# Substitutions in a minibinder against a PadR-like regulator

The starting design is a 63-residue minibinder with two helices joined by a loop, and how it sits on its target cannot be predicted with confidence. That target is a PadR-like family transcriptional regulator from Pseudonocardia, or possibly one domain of it. Every structure and binding outcome described here is computed, not measured.

Target sequence: MVYLDQYHSLVPASMLDNPAITSLLGLLVERPLHLYALSKELPRRLDASGLPTGRGSLRNLLVRLHDIGWIELVRPDATDDVATYRTTREGVDELRKRVRSQVEDTSPDHDHFIQAIAYIGLFEAQEACLLLGRRRERLATHLADVTREHARALDGGQPWTHLAEVDYTLSQTAAAIAWLDRTIDRLRS

Starting binder sequence: MYENLTEAERQYEIVSARQEIRVIRYALRRAANGEGDLDKYRIESLKWWLRQFQKKLAELLAA

This is the structural model for those sequences.
């Protein structure tokens, strides 16, 4: 049985770099899903907007993930119309790798924390605390820096309405740190 | 919660829920026999989804 030309021609390698792959692998860890169920569930996740929404494009991605060994058919002889997938051990390892990276990365252009934190339960408490602690340190450093610059701008007479995006960002960052502190404490108890 | 469904829609949802339950039970049996690559998180997730679909099925059958 030969599948190679169809699989290799359908999904470019750059699709595997898509940060939203975390949500797709995570859904398949939660339970086995058919293509149609995935197309309904992915849009309901908070940070899955980067994946293809069309059934054809999502099918092509699933075929690629199957080809590289991150997902498998629950019934190996299933056809497309009844194909239900689950995540393999290799796929779970890839999911953990992505969650580690996305929890720790606070860069504005690469912040995918919401989808990553959904799967923090894949880790033992000690590792989860370490990952969250690293994020907390980065946010605290950023908060301290931006707080000083915000105060200088206000002291220099800049109207507060010219700094509203900074003020919003400070409030959001402080809330994130507070949540991380509570969650780390909960994990240690 | 399913009172707005036509009878045809209700029957479709019953068949769908039963299929989900069968797939989840198969995955849980594999884990119990040591045949799958499942960890504690996946087993706990599968059990939660099983409860959700069993509840849905019971509500559909009572309507």

Each mutant is made from, and compared with, the working design, meaning the best sequence so far. Substitutions are always in the binder, and target residues are labelled as such.

## G36→D

On this prediction, G36→D would make binding much stronger. The binder now takes a definite position on the target, with D36, in its loop, forming a salt bridge to target R86. Glycine has no side chain to offer that arginine and leaves a backbone very flexible, so aspartate may help both by pairing charges and by steadying the loop. This mutant becomes the working design.

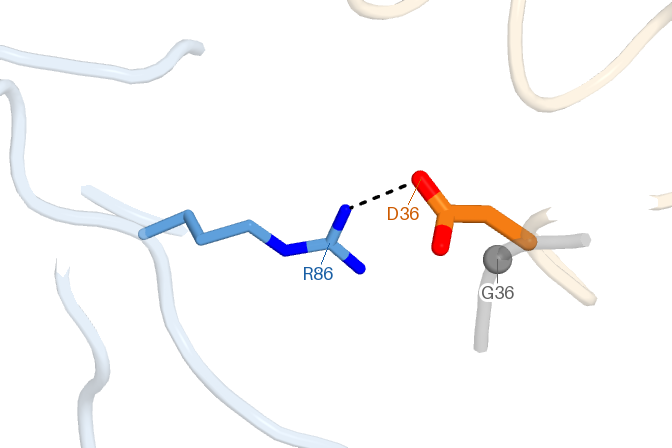
G36→D beside target R86, with close-ups showing the old side chain in gray, the new one in orange and target residues in blue. The close-ups each come from a single predicted structure, whose polar contacts are dashed; some don't hold up in repeat predictions, and the text doesn't count them.

## Y12→Q and Q19→H

Our model suggests that Y12→Q with Q19→H enhances recognition of the target. Both lie in helix 1. Y12 only grazes target Y36, and Q12 makes no lasting contact. H19 keeps the light touch of Q19 on target H34 and adds another on target T84. These faint contacts hardly explain the gain, and neither substitution can be credited alone. Both are carried forward.

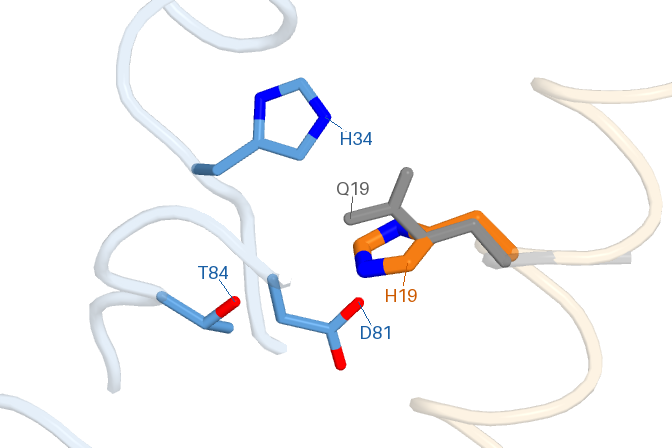
Q19→H with target H34, D81 and T84.

## R42→W

The R42→W mutant is predicted to perform far worse than the working design. In helix 2, R42 rests against target V29 and V92, but with tryptophan there the binder can no longer be placed reliably. Although the valines are hydrophobic, a broad, rigid ring may not fit where a slender, flexible chain does. R42 stays.

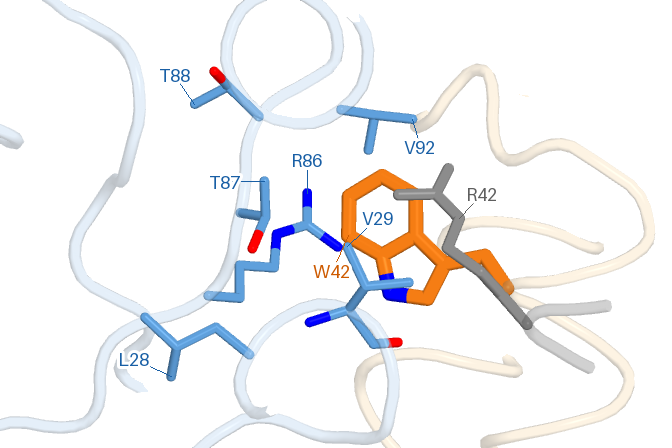
R42→W among target L28, V29, R86, T87, T88 and V92.

## F53→Y

With F53→Y, the binder is expected to hold the target more firmly. F53, in helix 2, lies against target R31. Tyrosine adds a hydroxyl to the ring and hydrogen-bonds to that arginine, a plausible source of the gain. Helix 1 also adjusts: Q12 and E13 settle against target Y36, E13 hydrogen-bonds to it, and E20 gives up a salt bridge to target R31. Y53 joins the working design.

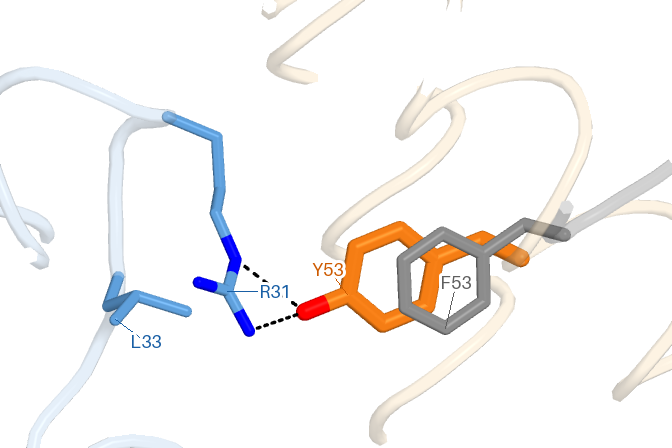
F53→Y with target R31 and L33.

## R30→E and D36→V

Set against the working design, R30→E with D36→V gives about equivalent predicted binding. Binder R30, in helix 1, sits near the like charge of target R86, and glutamate turns that encounter into a salt bridge. Meanwhile valine gives up the bridge from D36 and only brushes the same arginine. Hydrogen bonds from binder S16 to target H34 and from binder Y26 to the backbone of target R75 also disappear. Gains and losses may cancel, and neither substitution is kept.

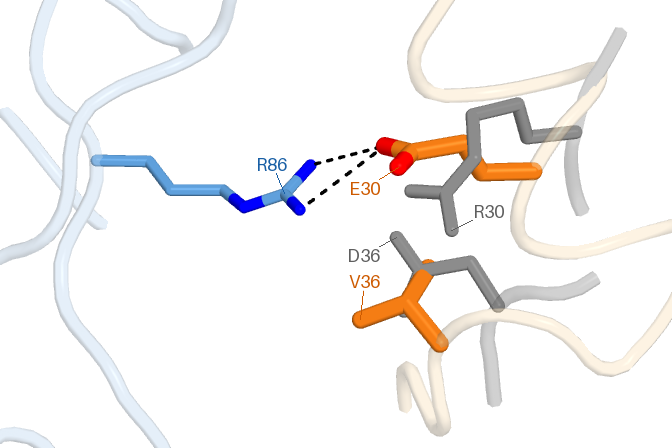
R30→E and D36→V around target R86.

## S45→K

In the S45→K mutant, modelled binding is about as strong as in the working design. S45, in helix 2, lies against target E30 and hydrogen-bonds to its backbone. Lysine keeps the packing but loses that bond, and forms no salt bridge despite the opposite charges. New hydrogen bonds from binder R42 to the backbone of target L28 and V29 may compensate. S45 is retained.

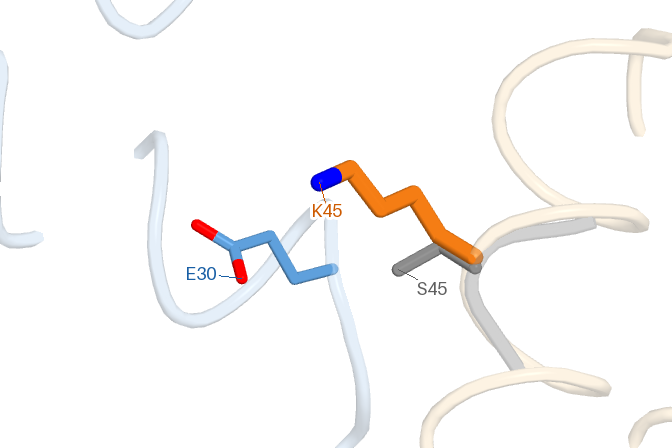
S45→K next to target E30.

## R42→L

By this prediction, R42→L would weaken binding. In the current working design, R42 rests on target V29 and hydrogen-bonds to the backbone of target T87. Leucine only skims target V29 and L122. Being shorter and nonpolar, it seems to sacrifice the hydrogen bond without gaining useful packing, and it is set aside.

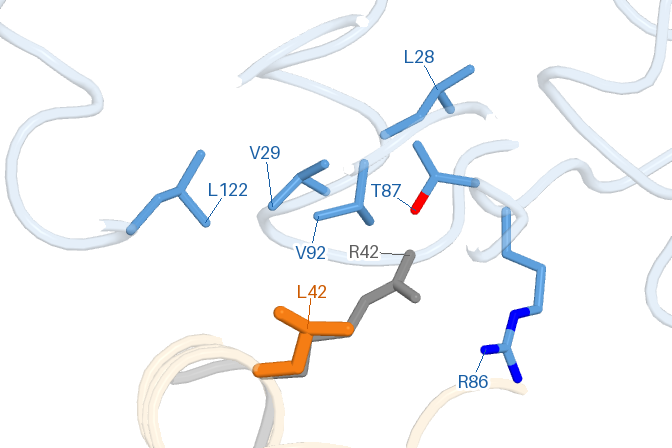
R42→L among target L28, V29, R86, T87, V92 and L122.

## R42→E

Our model suggests that R42→E has little effect on recognition of the target. Glutamate trades the arginine's contacts with target V29 and T87 for a salt bridge to target R89. The backbone of binder D37 also gains a hydrogen bond to that residue, while binder Y26 loses its bond to target R75. Taken with tryptophan and leucine, this suggests that position 42 accepts either charge if the side chain finds a polar partner. The working design keeps arginine.

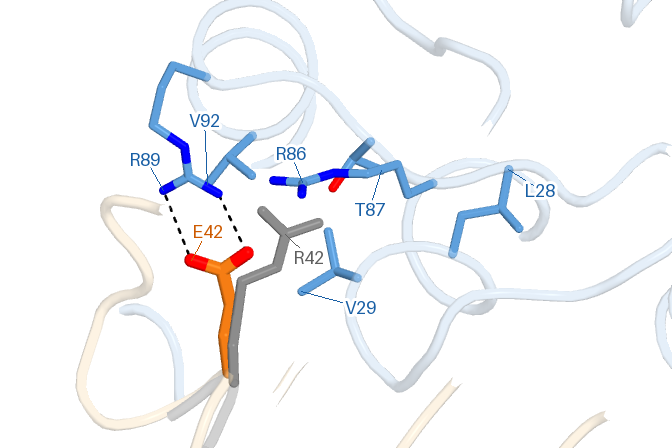
R42→E among target L28, V29, R86, T87, R89 and V92.

## V23→F

The V23→F mutant performs on par with the working design in the prediction. V23, in helix 1, nestles against target P32 and T84, and phenylalanine keeps both while reaching target V74 and P76. Binder I24 gains packing on target P32, and binder E20 gains a hydrogen bond to target H34. However, binder S16 and Y26 lose their hydrogen bonds, so the extra contact may come at the expense of neighbours. V23 stays.

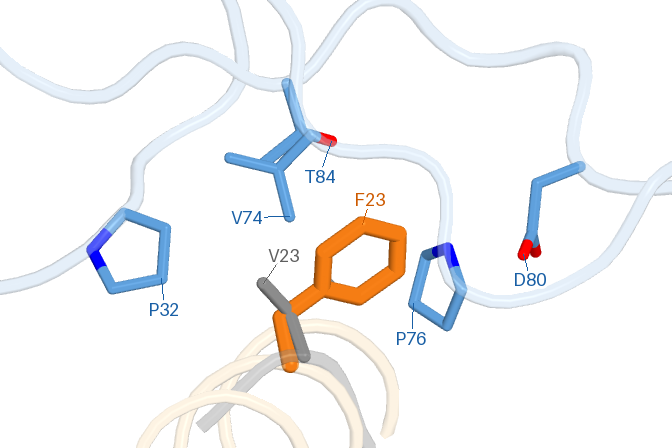
V23→F with target P32, V74, P76, D80 and T84.

## R30→E and Y53→D

With R30→E and Y53→D, the binder is predicted to hold the target about as firmly. The new glutamate again replaces a like-charge encounter with a salt bridge to target R86. The short D53 loses tyrosine's hydrogen bond to target R31 and scarcely reaches it, and binder Y26 loses its bond to target R75. One substitution may offset the other, but neither is tested alone. The pair is not adopted.

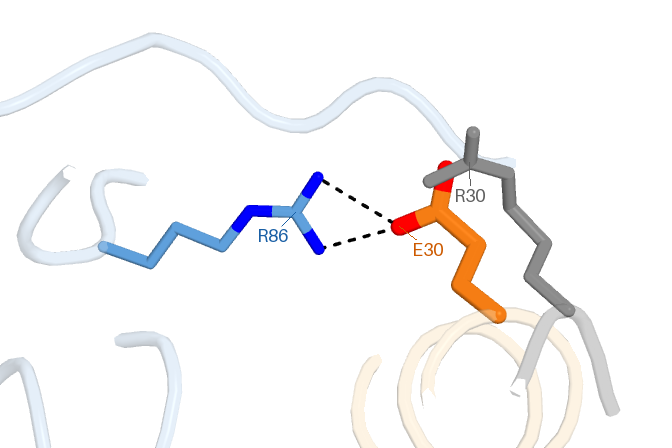
R30→E beside target R86.

## V23→L and Y53→W

Compared with the working design, V23→L with Y53→W gives far weaker predicted binding. L23 keeps valine's contact with target T84 but exchanges target P32 for P76. W53 only grazes target R31, without tyrosine's hydrogen bond. Binder A27 now meets target P32, binder E20 regains its salt bridge to target R31, and binder Q12 and E13 let go of target Y36. This largely reverses the adjustment seen with F53→Y, although either substitution could be responsible. Both are dropped.

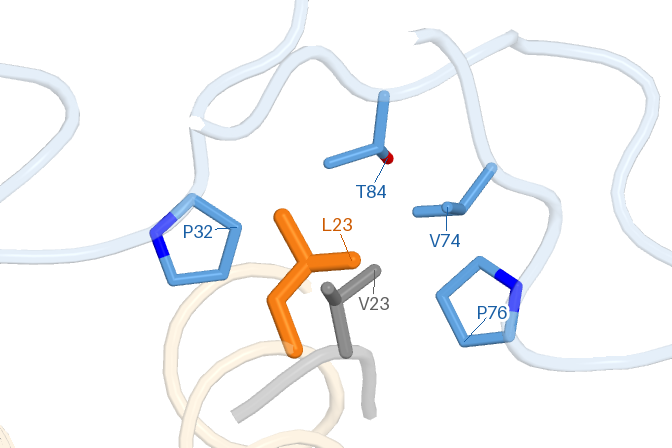
V23→L with target P32, V74, P76 and T84.

## H19→E and Y41→F

In the mutant carrying H19→E and Y41→F, computed binding is far weaker than in the working design. H19 by now lies against target H34 and V82 and hydrogen-bonds to target T84, whereas glutamate pairs with target R75 instead. In helix 2, F41 keeps tyrosine's contacts with target V29, G121 and L122 and adds target Y119.

Along helix 1, binder S16, V23 and Y26 lose their packing on target Y36, T84 and V74 respectively, and binder R22 comes near the like charge of target R75. A poorer seating of this helix may outweigh the new salt bridge, but the two substitutions cannot be separated. Neither is kept.

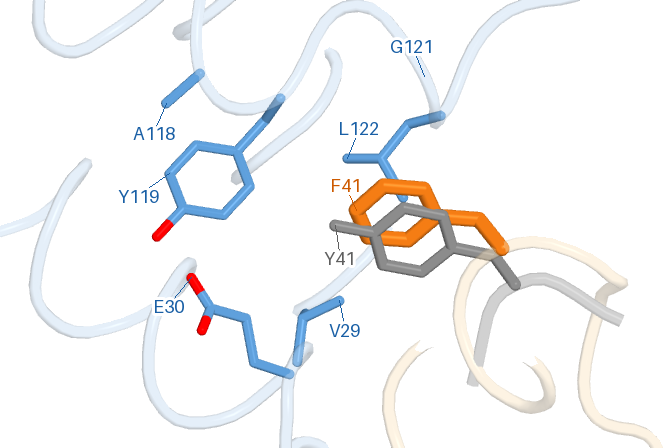
Y41→F among target V29, E30, A118, Y119, G121 and L122.

## E20→I

On this prediction, E20→I would make binding much weaker. E20, in helix 1, lies along target L33 and hydrogen-bonds to the backbone of target H34. With isoleucine, no dependable arrangement of the complex emerges. Its side chain cannot accept a hydrogen bond, which suggests that the glutamate anchors the helix to this target loop. E20 remains.

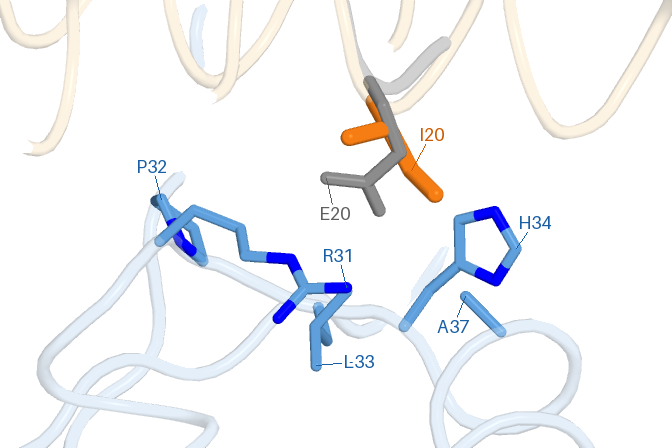
E20→I, laid onto the working design's pose, with target R31, P32, L33, H34 and A37.

## E13→I

Our model suggests that E13→I leaves recognition of the target about the same. E13, in helix 1, packs against and hydrogen-bonds to target Y36 and forms a salt bridge with target K40. Isoleucine has no consistent partner. Binder S16 also loses its contacts and binder E20 its packing on target L33, while binder R42 gains a hydrogen bond to the backbone of target L28. The contacts do not explain why these losses cost so little. The working design is unchanged.

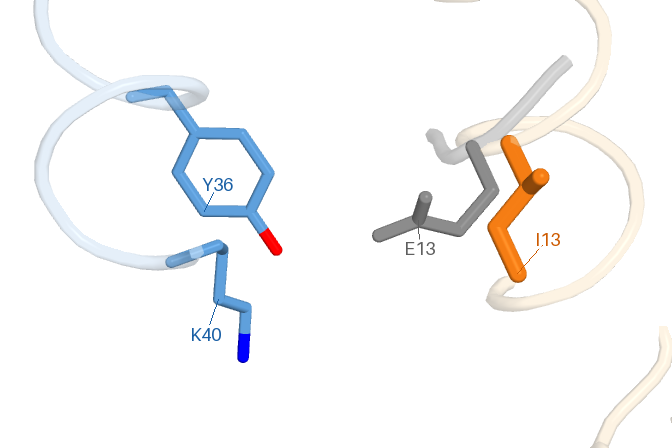
E13→I with target Y36 and K40.

## L38→E

The L38→E mutant is predicted to perform about as well as the working design. L38, in the loop, only brushes target R86, whereas glutamate forms a salt bridge with it. Binder D36 loses its own bridge, and binder R30 no longer sits close to that arginine. One acid apparently takes over from another, and the substitution is not carried forward.

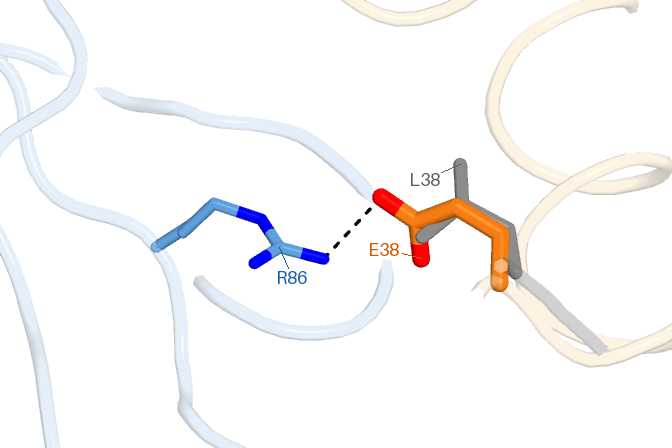
L38→E beside target R86.

## E20→H and S45→A

With E20→H and S45→A, the binder is expected to hold the target much less firmly. The pair replaces two side chains that hydrogen-bond to the target backbone, E20 at target H34 and S45 at target E30, and the binder's placement becomes uncertain. Losing a polar attachment on each helix could explain this, though the share of each is unknown. Both are discarded.

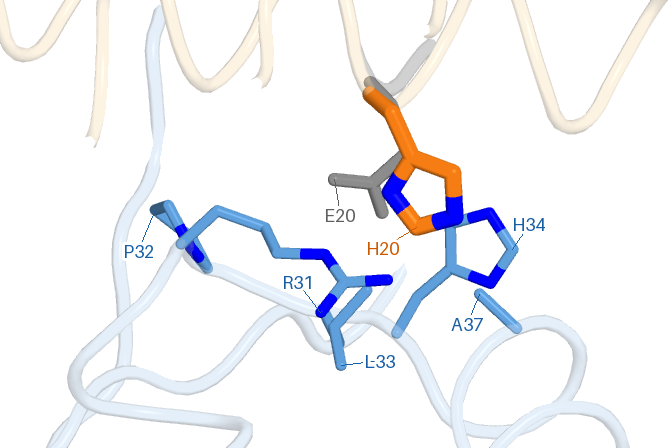
E20→H, laid onto the working design's pose, with target R31, P32, L33, H34 and A37.

## E20→A

Relative to the working design, E20→A gives far weaker predicted binding. Alanine removes most of the side chain that meets target L33 and H34, and again the binder has no well-defined position. Since a small replacement fares as badly as isoleucine, loss of the glutamate's reach and hydrogen bond is a likelier cause than crowding. E20 is kept.

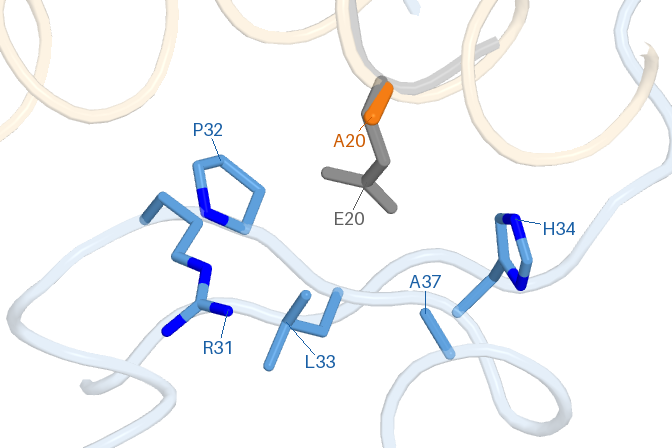
E20→A, laid onto the working design's pose, with target R31, P32, L33, H34 and A37.

## The final design: Y12→Q, Q19→H, G36→D and F53→Y

The best design overall carries these four substitutions. It is predicted to bind far better than the start, with a confidently modelled interface.

Final binder sequence: MYENLTEAERQQEIVSARHEIRVIRYALRRAANGEDDLDKYRIESLKWWLRQYQKKLAELLAA

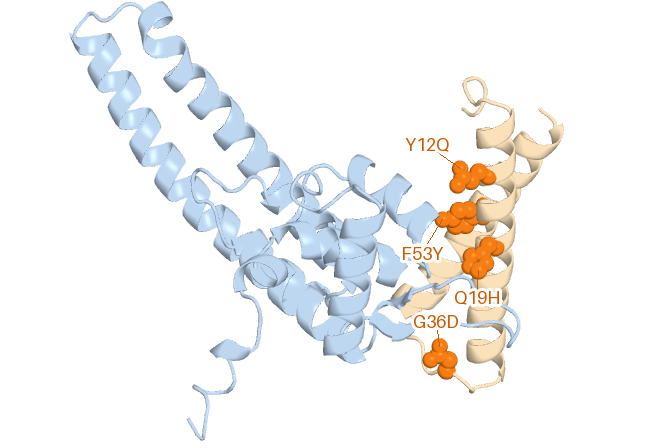
The whole final complex, with the target in pale blue, the binder in pale orange and the side chains that differ from the start as orange spheres.

## What this target wants from a binder

The predictions favor a binder whose two helices meet the target stretch from V29 to Y36, combining packing with hydrogen bonds. The clearest preference is for glutamate at binder position 20, reaching the backbone of target H34. They also favor an acid near target R86, supplied by binder D36, with no evident benefit from a second at position 38. At binder position 53, tyrosine suits target R31 better than phenylalanine does, and position 42 does best with a flexible, charged side chain, either arginine or glutamate.

Binder H19, V23, Y26, Y41, S45 and W49 supply much of the remaining modelled interface, though their individual importance is not established. Binder position 13 tolerates isoleucine, 23 phenylalanine and 45 lysine, all without gain.

The predictions argue against nonpolar replacements at binder positions 20 and 42, glycine at 36, and the pairs V23→L with Y53→W, H19→E with Y41→F, and E20→H with S45→A. They give little reason to add a salt bridge or a larger side chain that merely displaces existing contacts.